User: The target is the cation transport regulator ChaB from Oscillatoriaceae, and the binder is an antibody Fv.
Target sequence: MAVKLEDLSPEVREQLTDGSEQYFLAAFNSAYENGMDEESAMNVAWNSLGVNFEKGQDGKWHKKPEEPGIHYKAVTSGGN
Starting Fv, each chain numbered sequentially: VH: QVQLQESGPGLVAPSQSLSITCTVSGFSLSRRKVNWVRQPPGKGLEWLGMIRANGGTSYNSALKSRLSISKDNSKSQVFLKMNSLHTDDTARYYCARQFFEILDYWGQGTTLTVSS VL: DIVLTQSPASLSASVGETVTITCRASGNIRGLLAWYQQKQGKSPQLLVYYADNLKDGVPSRFSGSGSGTQYSLKINSLQPDDFGSYYCQHMYSLPYTFGGGTKLEIK

Folding the sequences together gives this model.
């Protein structure tokens, strides 16, 4: 049975923002359904966030900024 | 479907050793943690220790010199061993399944009496 | 070690009454608190986890609340089946500890 957000502790849930909770749960459930134990699946879930999210100074996972070199340099003001 | 059942000797003399077996069904010991908790007659609950899916253990520090928790995944059994028994060790002993930070299923418990 | 202090230690109430049991932690346990019901001669049964989540199958007249160091279990409209002992427990840090219990008796 797939683990839901409510099965995670409040401390885990409050760290997950900007849609990171969906990625966390997907990674956890995939690892767990493939035979990993709970702790190993948790480690996979946390590590999976590093692809698209970063942990801020507030202790929460936020979506990484868009690639700055091409996109943001082409739009310098007002047009973003 | 999830069940845990404790079995043990019932009566043991002081200074001897205890071995209690927790037999589980409906889940795999290779994927879940199991905790041990005891309750002296008419008293509250005391956590004794736990064994993780990978076999790692943690113990109540007051008792850890006398406690050992082990398991046999293929037999679906968790073992609690306690040395140097005192009359204060008289209690009902429970095993409980841990899911995240939750003890969601408990055995019926087995009573140990330590008496000469 | 985090100490959980339950109040009251015992309580008499009638069927249909509403009661509240409190659990105070000696340090912040961040909502990692469970409530158990234990009937005479039986094992503890999980009622509430993570302070305010009701385990599936538990009647909605039970509710948990609290945060930080202060937690409560409320039982609305007591039924005969609700009499027994209640324990809080934290799983924030090792060792996991239980409150001293509350014995709920029929008046």
């Amino acid at each position: 049975m797939a683990v839901k957000l409510e099965d995670l502790s409040p401390e885990v849930r409050e760290q997950l923002t900007d849609g990171s909770e969906q990625y966390f749960l997907a990674a956890f459930n995939s690892a767990y359904e493939n035979g990993m134990d709970e702790e190993s699946a948790m480690n996979v879930a946390w590590n999976s966030l590093g692809v698209n999210f970063e942990k801020g100074q507030d202790g929460k996972w936020h979506k990484k900024p868009e690639e700055p070199g091409i996109h943001y340099k082409a739009v310098t003001s007002g047009g973003n | 479907q999830v069940q845990l059942q404790e079995s043990g000797p019932g009566l043991v003399a002081p200074s001897q050793s205890l071995s209690i077996t927790c037999t589980v069904s409906g889940f795999s010991l290779s994927r879940r943690k199991v905790n041990w908790v005891r309750q002296p007659p008419g008293k509250g609950l005391e956590w004794l220790g736990m064994i993780r899916a990978n076999g790692g253990t943690s113990y109540n520090s007051a008792l850890k010199s006398r406690l050992s928790i082990s398991k046999d995944n293929s037999k679906s059994q968790v073992f609690l061993k306690m040395n140097s028994l005192h009359t204060d060790d008289t209690a009902r002993y429970y095993c409980a399944r841990q899911f995240f930070e939750i003890l969601d299923y408990w055995g019926q418990g087995t009573t140990l009496t330590v008496s000469s | 070690d985090i100490v959980l202090t339950q109040s009251p230690a015992s309580l008499s109430a009638s069927v249909g009454e509403t009661v509240t049991i409190t659990c105070r932690a000696s340090g912040n346990i961040r909502g990692l608190l469970a409530w158990y019901q234990q009937k005479q001669g039986k094992s503890p049964q999980l009622l509430v986890y993570y302070a305010d989540n009701l385990k599936d199958g538990v009647p909605s007249r039970f509710s948990g609340s609290g945060s930080g160091t202060q937690y409560s279990l409320k039982i609305n409209s007591l039924q005969p089946d609700d009499f027994g002992s209640y324990y809080c427990q934290h799983m924030y840090s090792l060792p996991y500890t239980f409150g001293g219990g509350t014995k709920l008796e029929i008046k």
Nothing here was tested at the bench; the structures and every effect on binding are a model's predictions. First change: H:R31F+H:R52Y. In CDR-H1, H:R31 hydrogen-bonds through its side chain to the backbone of target Y32 and lies against that residue; in CDR-H2, H:R52 only grazes target E39. True or false: this pair strengthens binding to the target.

Expert: False; binding is predicted to get weaker. The model can't place either new side chain with confidence. Both changes remove a positive charge near an acidic stretch of the target (E33, D37, E38, E39), which may be the cost, though the pair doesn't show which change matters more. The parent sequence stays as it was.

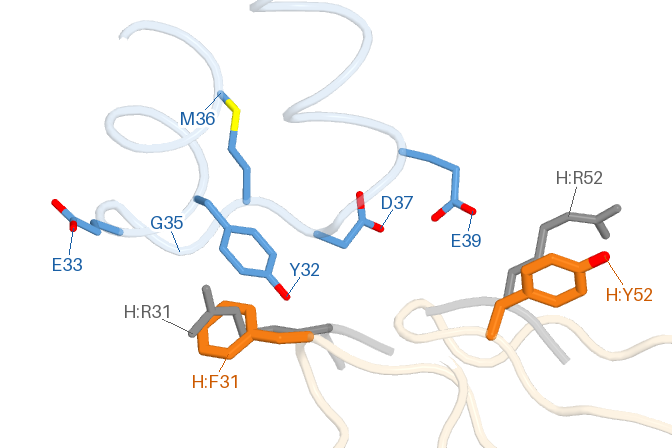
H:R31F+H:R52Y near target Y32, E33, G35, M36, D37 and E39, with the old side chains in gray, the new ones in orange and the target in blue. Only one of the repeated predictions is pictured each time, with dashes for its possible hydrogen bonds; some don't hold up in repeat predictions, and the text doesn't count them.

User: Does H:F100Y+L:Y92E do anything to binding at all? H:F100 in CDR-H3 sits among target V3, D7, L8, F28, E38 and M42, and its backbone hydrogen-bonds to E38. L:Y92 in CDR-L3 just reaches E11.

Expert: Yes, the model expects it to weaken binding. Neither new residue gets a confident placement. The tyrosine brings a polar hydroxyl into a largely greasy pocket, and L:E92 brings a negative charge near acidic E11; either could hurt, and the mutant can't separate them. It is not carried forward.

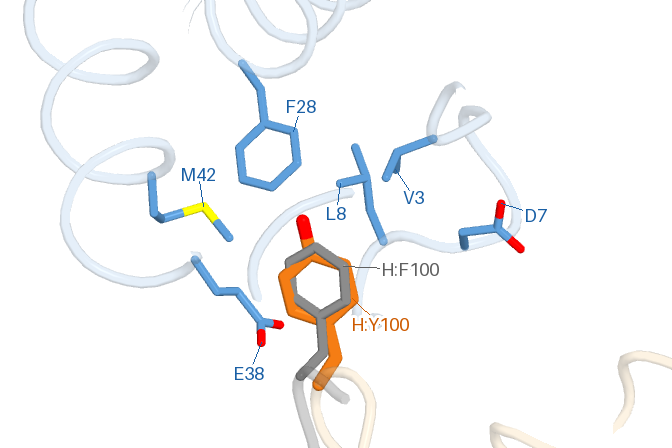
H:F100Y near target V3, D7, L8, F28, E38 and M42.

User: With respect to the target, is the H:I102R variant predicted to be an improvement on the parent sequence? H:I102 is in CDR-H3 and has no steady contact with the target.

Expert: Yes, a large improvement. H:R102 forms a salt bridge with target D7 and also hydrogen-bonds to its backbone, while L:Y50 gains a hydrogen bond to the backbone of S9. An idle greasy residue has given way to a positive charge beside an acidic one, which probably explains the gain. H:I102R joins the parent sequence.

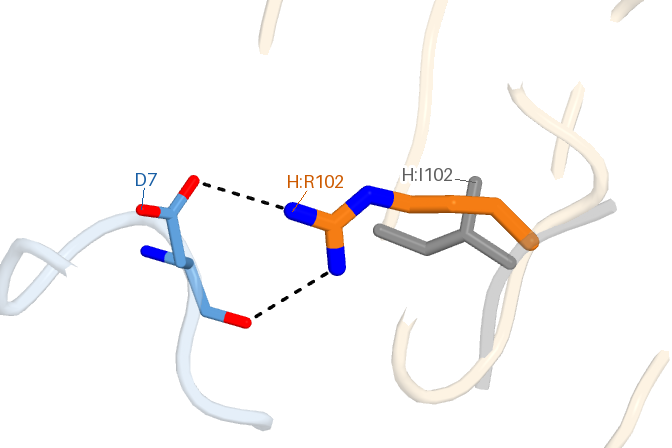
H:I102R near target D7.

User: Classify the effect of H:F100L+L:Y49H on interface affinity: enhancing, neutral or detrimental? In the new parent sequence H:F100 packs against target V3, L8, F28, E38 and M42 and keeps its backbone bond to E38. L:Y49, a framework residue, brushes E6 and D7.

Expert: Detrimental, and strongly so by prediction. H:L100 keeps only the backbone bond to E38; the side-chain packing is gone. L:H49 still brushes E6 and D7. Nearby, H:R31 loses a backbone-to-backbone bond with E38, and H:F99 shifts from D7 to E38. Leucine is smaller than phenylalanine and has no ring, so it probably fills the pocket poorly, but L:Y49H may contribute. The parent sequence stands.

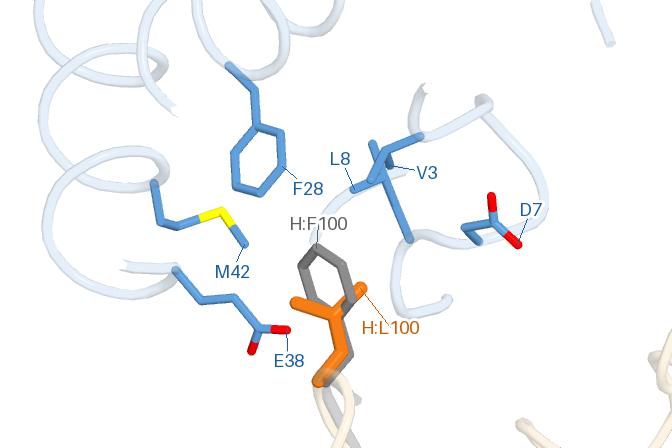
H:F100L near target V3, D7, L8, F28, E38 and M42.

User: I'm planning to introduce H:E101R. What happens to binding? H:E101, also in CDR-H3, makes only slight contact with target S9.

Expert: Binding is predicted to drop sharply. H:R101 finds no steady contact, and H:R31 loses its backbone bond with E38. Those contacts seem too small to explain so large a loss. The charge reversal may disturb the loop itself, but that is a guess. The change is dropped.

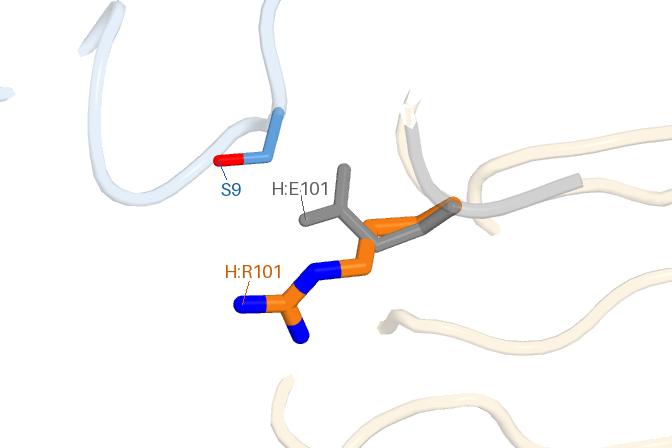
H:E101R near target S9.

User: How would binding to the target shift if the binder took on H:F100L+L:Y49S? The old residues are the same two: H:F100 in its pocket, and L:Y49 brushing E6 and D7.

Expert: It would probably weaken a great deal. H:L100 packs on D7 and E38 and keeps its backbone bond to E38, but loses V3, L8, F28 and M42. L:S49 touches nothing steadily, and L:Y50 loses its bond to S9. Leucine's smaller, ringless side chain again looks like a poor fit, though again it has a partner at L:49. The parent sequence is unchanged.

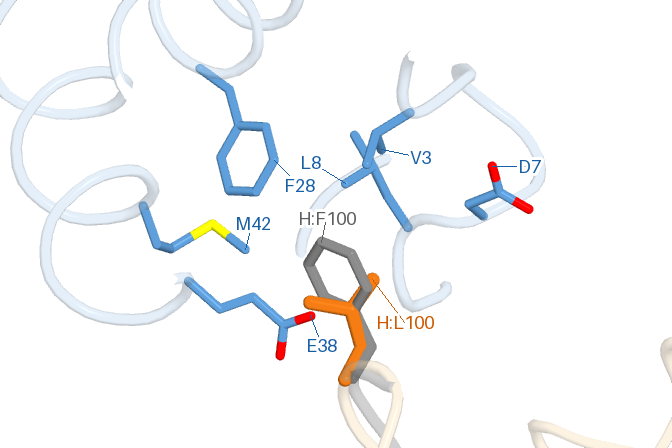
H:F100L, from the mutant that also carries L:Y49S, near target V3, D7, L8, F28, E38 and M42.

User: True or false: H:R31A+H:R32Y strengthens binding to the target. H:R31 hydrogen-bonds to the backbone of target Y32, packs against Y32, G35, M36 and D37, and shares a backbone-to-backbone bond with E38. Its neighbor H:R32 hydrogen-bonds to target Y32 and forms a salt bridge with E38.

Expert: False; the model predicts weaker binding. H:A31 only skims D37 and E38, H:Y32 only skims target Y32, and H:F100 loses M42. Alanine is too short and nonpolar to replace what the arginine did, and tyrosine can't form the salt bridge. The two losses can't be told apart here. Neither change is kept.

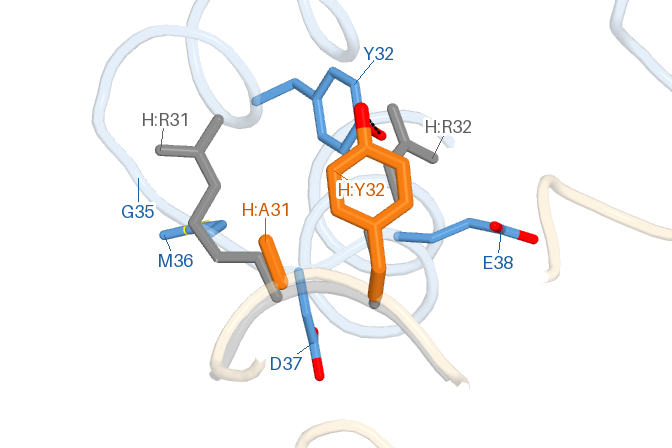
H:R31A+H:R32Y near target Y32, G35, M36, D37 and E38.

User: Does H:F100W+L:Y49N do anything to binding at all? H:F100 still fills the pocket lined by V3, L8, F28, E38 and M42, and L:Y49 still brushes E6 and D7.

Expert: Yes, it is predicted to weaken it greatly, with no confident placement for either new residue. Tryptophan is aromatic but bulkier than phenylalanine, so it may be too large for this pocket. L:Y49N could also share the blame. The parent sequence stays.

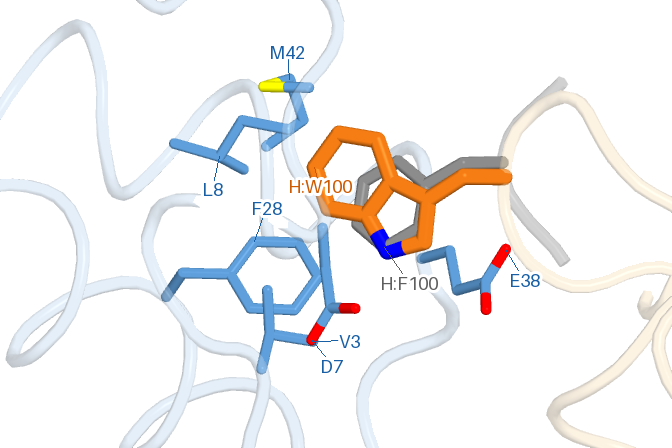
H:F100W near target V3, D7, L8, F28, E38 and M42.

User: With respect to the target, is the L:R30H+L:Y50Q variant predicted to be an improvement on the parent sequence? L:R30 in CDR-L1 pairs with target E11 in a salt bridge. L:Y50 in CDR-L2 packs on L8, S9 and P10 and hydrogen-bonds to the backbones of D7 and S9.

Expert: No, a big step backward. Neither replacement is confidently placed. Histidine is a weaker, less reliable positive charge than arginine, and glutamine has no aromatic ring to lay against L8 and P10. Which loss dominates is unclear. Neither change is adopted.

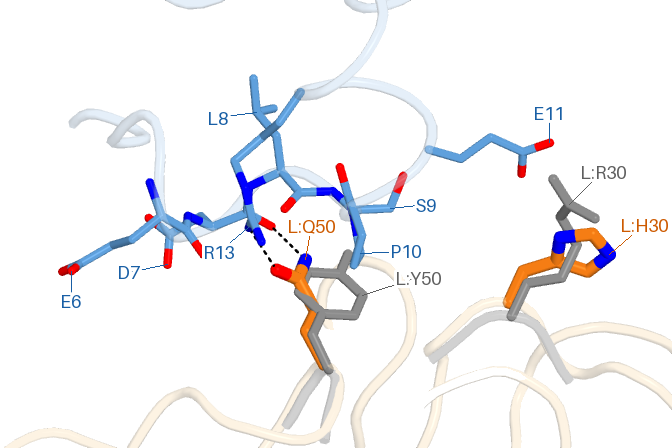
L:R30H+L:Y50Q near target E6, D7, L8, S9, P10, E11 and R13.

User: Classify the effect of H:R31K+L:K55R on interface affinity: enhancing, neutral or detrimental? H:R31 has the contacts with Y32, G35, M36, D37 and E38 described earlier; L:K55 in CDR-L2 has no steady contact.

Expert: Neutral, by prediction. H:K31 keeps the bond to the backbone of Y32, the backbone bond with E38 and the packing on Y32, G35 and D37, giving up only M36. L:R55 is as idle as the lysine was. Both swaps preserve positive charge, which probably explains the tie. The parent sequence keeps its original residues.

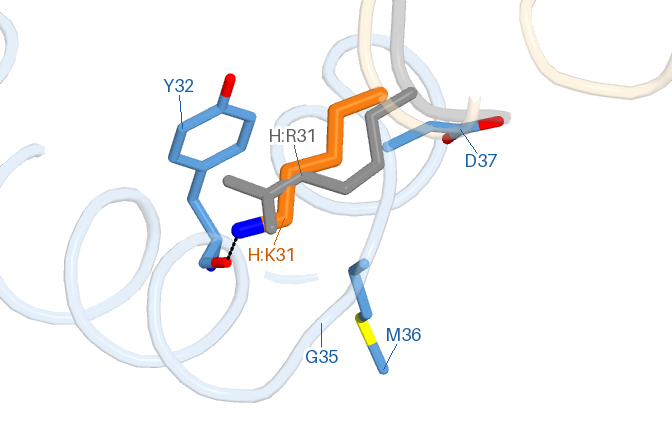
H:R31K near target Y32, G35, M36 and D37.

User: I'm planning to introduce L:Y50F alone. What happens to binding? L:Y50 packs on L8, S9 and P10 and bonds to the backbones of D7 and S9.

Expert: Binding is expected to decrease. L:F50 still packs on L8, S9 and P10, and on D7 too, but both hydrogen bonds vanish. Phenylalanine is tyrosine without the hydroxyl, so the loss probably reflects that one group. The tyrosine stays.

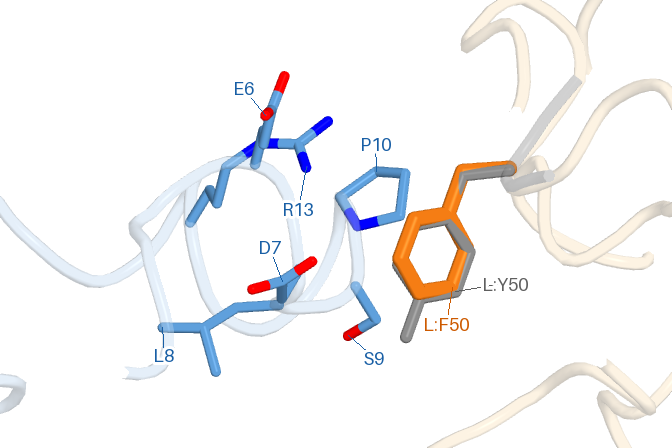
L:Y50F near target E6, D7, L8, S9, P10 and R13.

User: How would binding to the target shift with L:Y50T, which has a hydroxyl but no ring, in place of that same tyrosine?

Expert: It would likely weaken far more than a slight change would. The model finds no confident placement for L:T50. A hydroxyl on a small side chain evidently doesn't substitute for tyrosine, probably because the ring's packing surface is gone. The parent sequence holds.

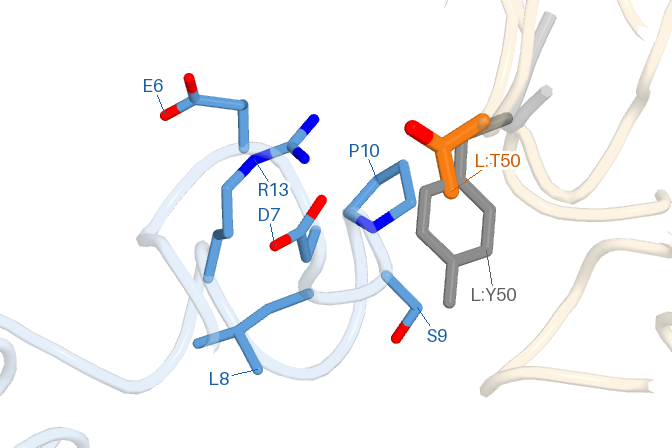
L:Y50T near target E6, D7, L8, S9, P10 and R13.

User: True or false: L:R30Y+L:Y49W strengthens binding to the target. L:R30 holds the salt bridge to E11, and L:Y49 brushes E6 and D7.

Expert: False; binding is predicted to get much weaker. L:W49 gains a hydrogen bond to the backbone of E6, but L:Y30 merely touches P10. An uncharged tyrosine can't pair with acidic E11, which may outweigh the new bond, though the bulkier L:W49 could also do harm. Both changes are left out.

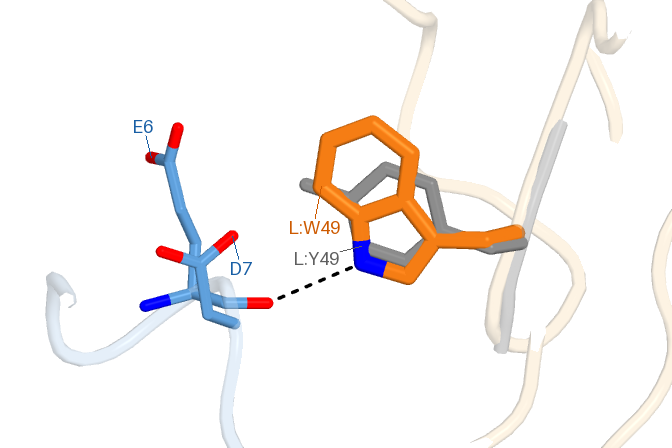
L:Y49W near target E6 and D7.

User: Does H:R31K+H:R32N do anything to binding at all? H:R31 works along Y32, G35, M36, D37 and E38, while H:R32 hydrogen-bonds to target Y32 and pairs with E38.

Expert: Yes, it is predicted to strengthen it. H:K31 keeps its bond to the backbone of Y32 and its packing on Y32 and G35, and H:N32 keeps the hydrogen bond to target Y32. Yet the contacts with E38 at both positions disappear, and H:F100 loses M42, so the contacts don't explain the gain. H:R31K was neutral alongside L:K55R, which hints that H:R32N matters, but it isn't tested alone. Both changes enter the parent sequence.

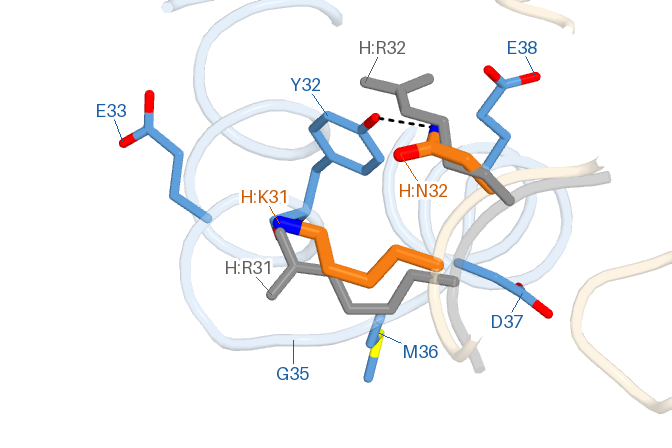
H:R31K+H:R32N near target Y32, E33, G35, M36, D37 and E38.

User: With respect to the target, is the L:G31K+L:N53Q variant predicted to be an improvement on this parent sequence? L:G31 in CDR-L1 has no steady contact; L:N53 in CDR-L2 lightly touches E6 and R13.

Expert: No, roughly equal. L:K31 now packs on P10, and L:Q53 touches E6 and R13 as lightly as before. Contact with one proline probably adds little for a charged lysine. The changes are not carried forward.

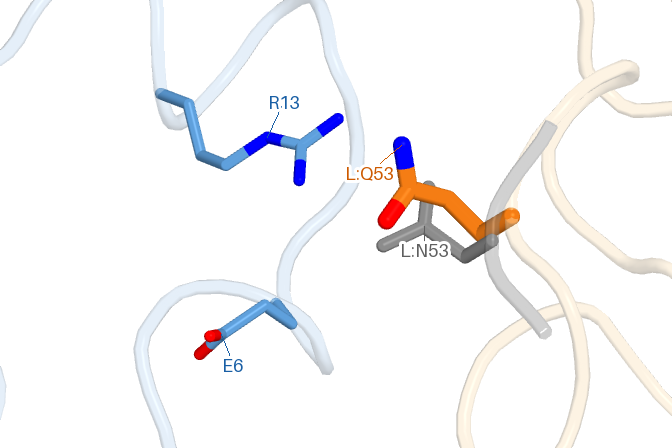
L:N53Q near target E6 and R13.

User: Classify the effect of L:N53R on interface affinity: enhancing, neutral or detrimental? The asparagine it replaces has only that light touch on E6 and R13.

Expert: Neutral, by prediction. L:R53 gains a hydrogen bond to the backbone of E6, but its positive charge lies close to target R13, and H:F100 loses its packing on D7. Gain and repulsion may simply cancel. The parent sequence keeps L:N53.

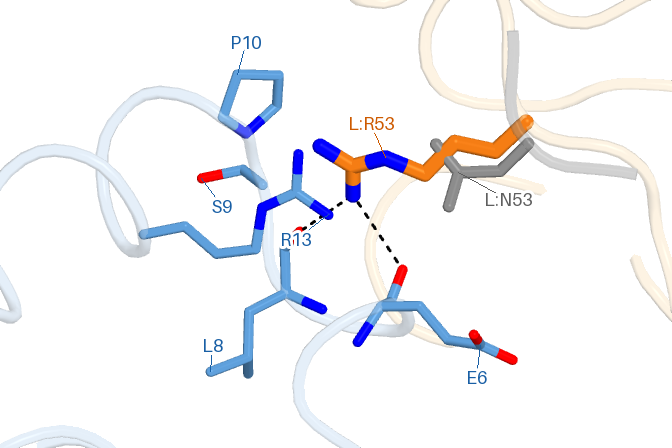
L:N53R near target E6, L8, S9, P10 and R13.

User: I'm planning to introduce L:N53Q+L:S93E. What happens to binding? L:N53 is as before, and L:S93 in CDR-L3 has no steady contact.

Expert: Binding is predicted to stay put. L:Q53 repeats the light touch on E6 and R13, and L:E93 reaches nothing steadily. With the contacts unchanged, a flat result is unsurprising. Neither change is kept.

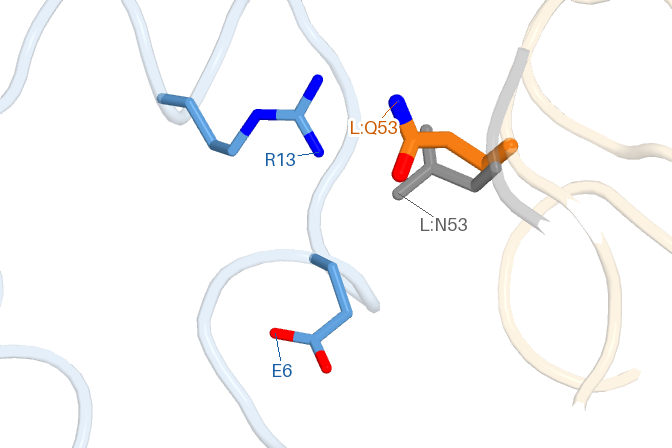
L:N53Q, from the mutant that also carries L:S93E, near target E6 and R13.

User: Which design stands as the best overall?

Expert: The parent sequence with H:I102R, H:R31K and H:R32N, its light chain untouched. It is predicted to bind far better than the starting Fv.
Best design: VH: QVQLQESGPGLVAPSQSLSITCTVSGFSLSKNKVNWVRQPPGKGLEWLGMIRANGGTSYNSALKSRLSISKDNSKSQVFLKMNSLHTDDTARYYCARQFFERLDYWGQGTTLTVSS VL: DIVLTQSPASLSASVGETVTITCRASGNIRGLLAWYQQKQGKSPQLLVYYADNLKDGVPSRFSGSGSGTQYSLKINSLQPDDFGSYYCQHMYSLPYTFGGGTKLEIK

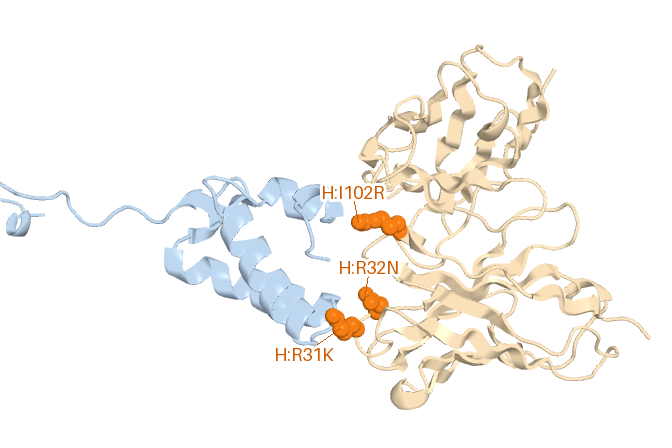
The whole complex, with the target in pale blue, the binder in pale orange, and H:K31, H:N32 and H:R102 as orange spheres.

User: So what does this target want from a binder?

Expert: The predictions favor positive charge opposite its acidic residues. H:R102 on D7 is the clearest case, since it was tested alone. L:R30 on E11 looks worth keeping, though both replacements came with other changes. H:K33 pairs with E39 but was never varied.

At H:100, they favor phenylalanine in the pocket formed by V3, D7, L8, F28 and E38. Leucine, tyrosine and tryptophan all fared worse, but always with a light-chain change alongside. At L:50, they favor tyrosine, which needs both its ring and its hydroxyl: phenylalanine and threonine each failed alone.

At H:31, a long, positively charged side chain that can reach the backbone of Y32 suits best; lysine serves, while alanine and phenylalanine came in losing pairs. At H:32, asparagine looks good beside H:K31, for reasons the contacts leave open.

Avoid reversing the charge at H:E101, even though it hardly touches the target. Treat L:Y49 with caution, since every mutant that changed it lost, always with a second change. Expect little from L:N53, where glutamine and arginine made no predicted difference.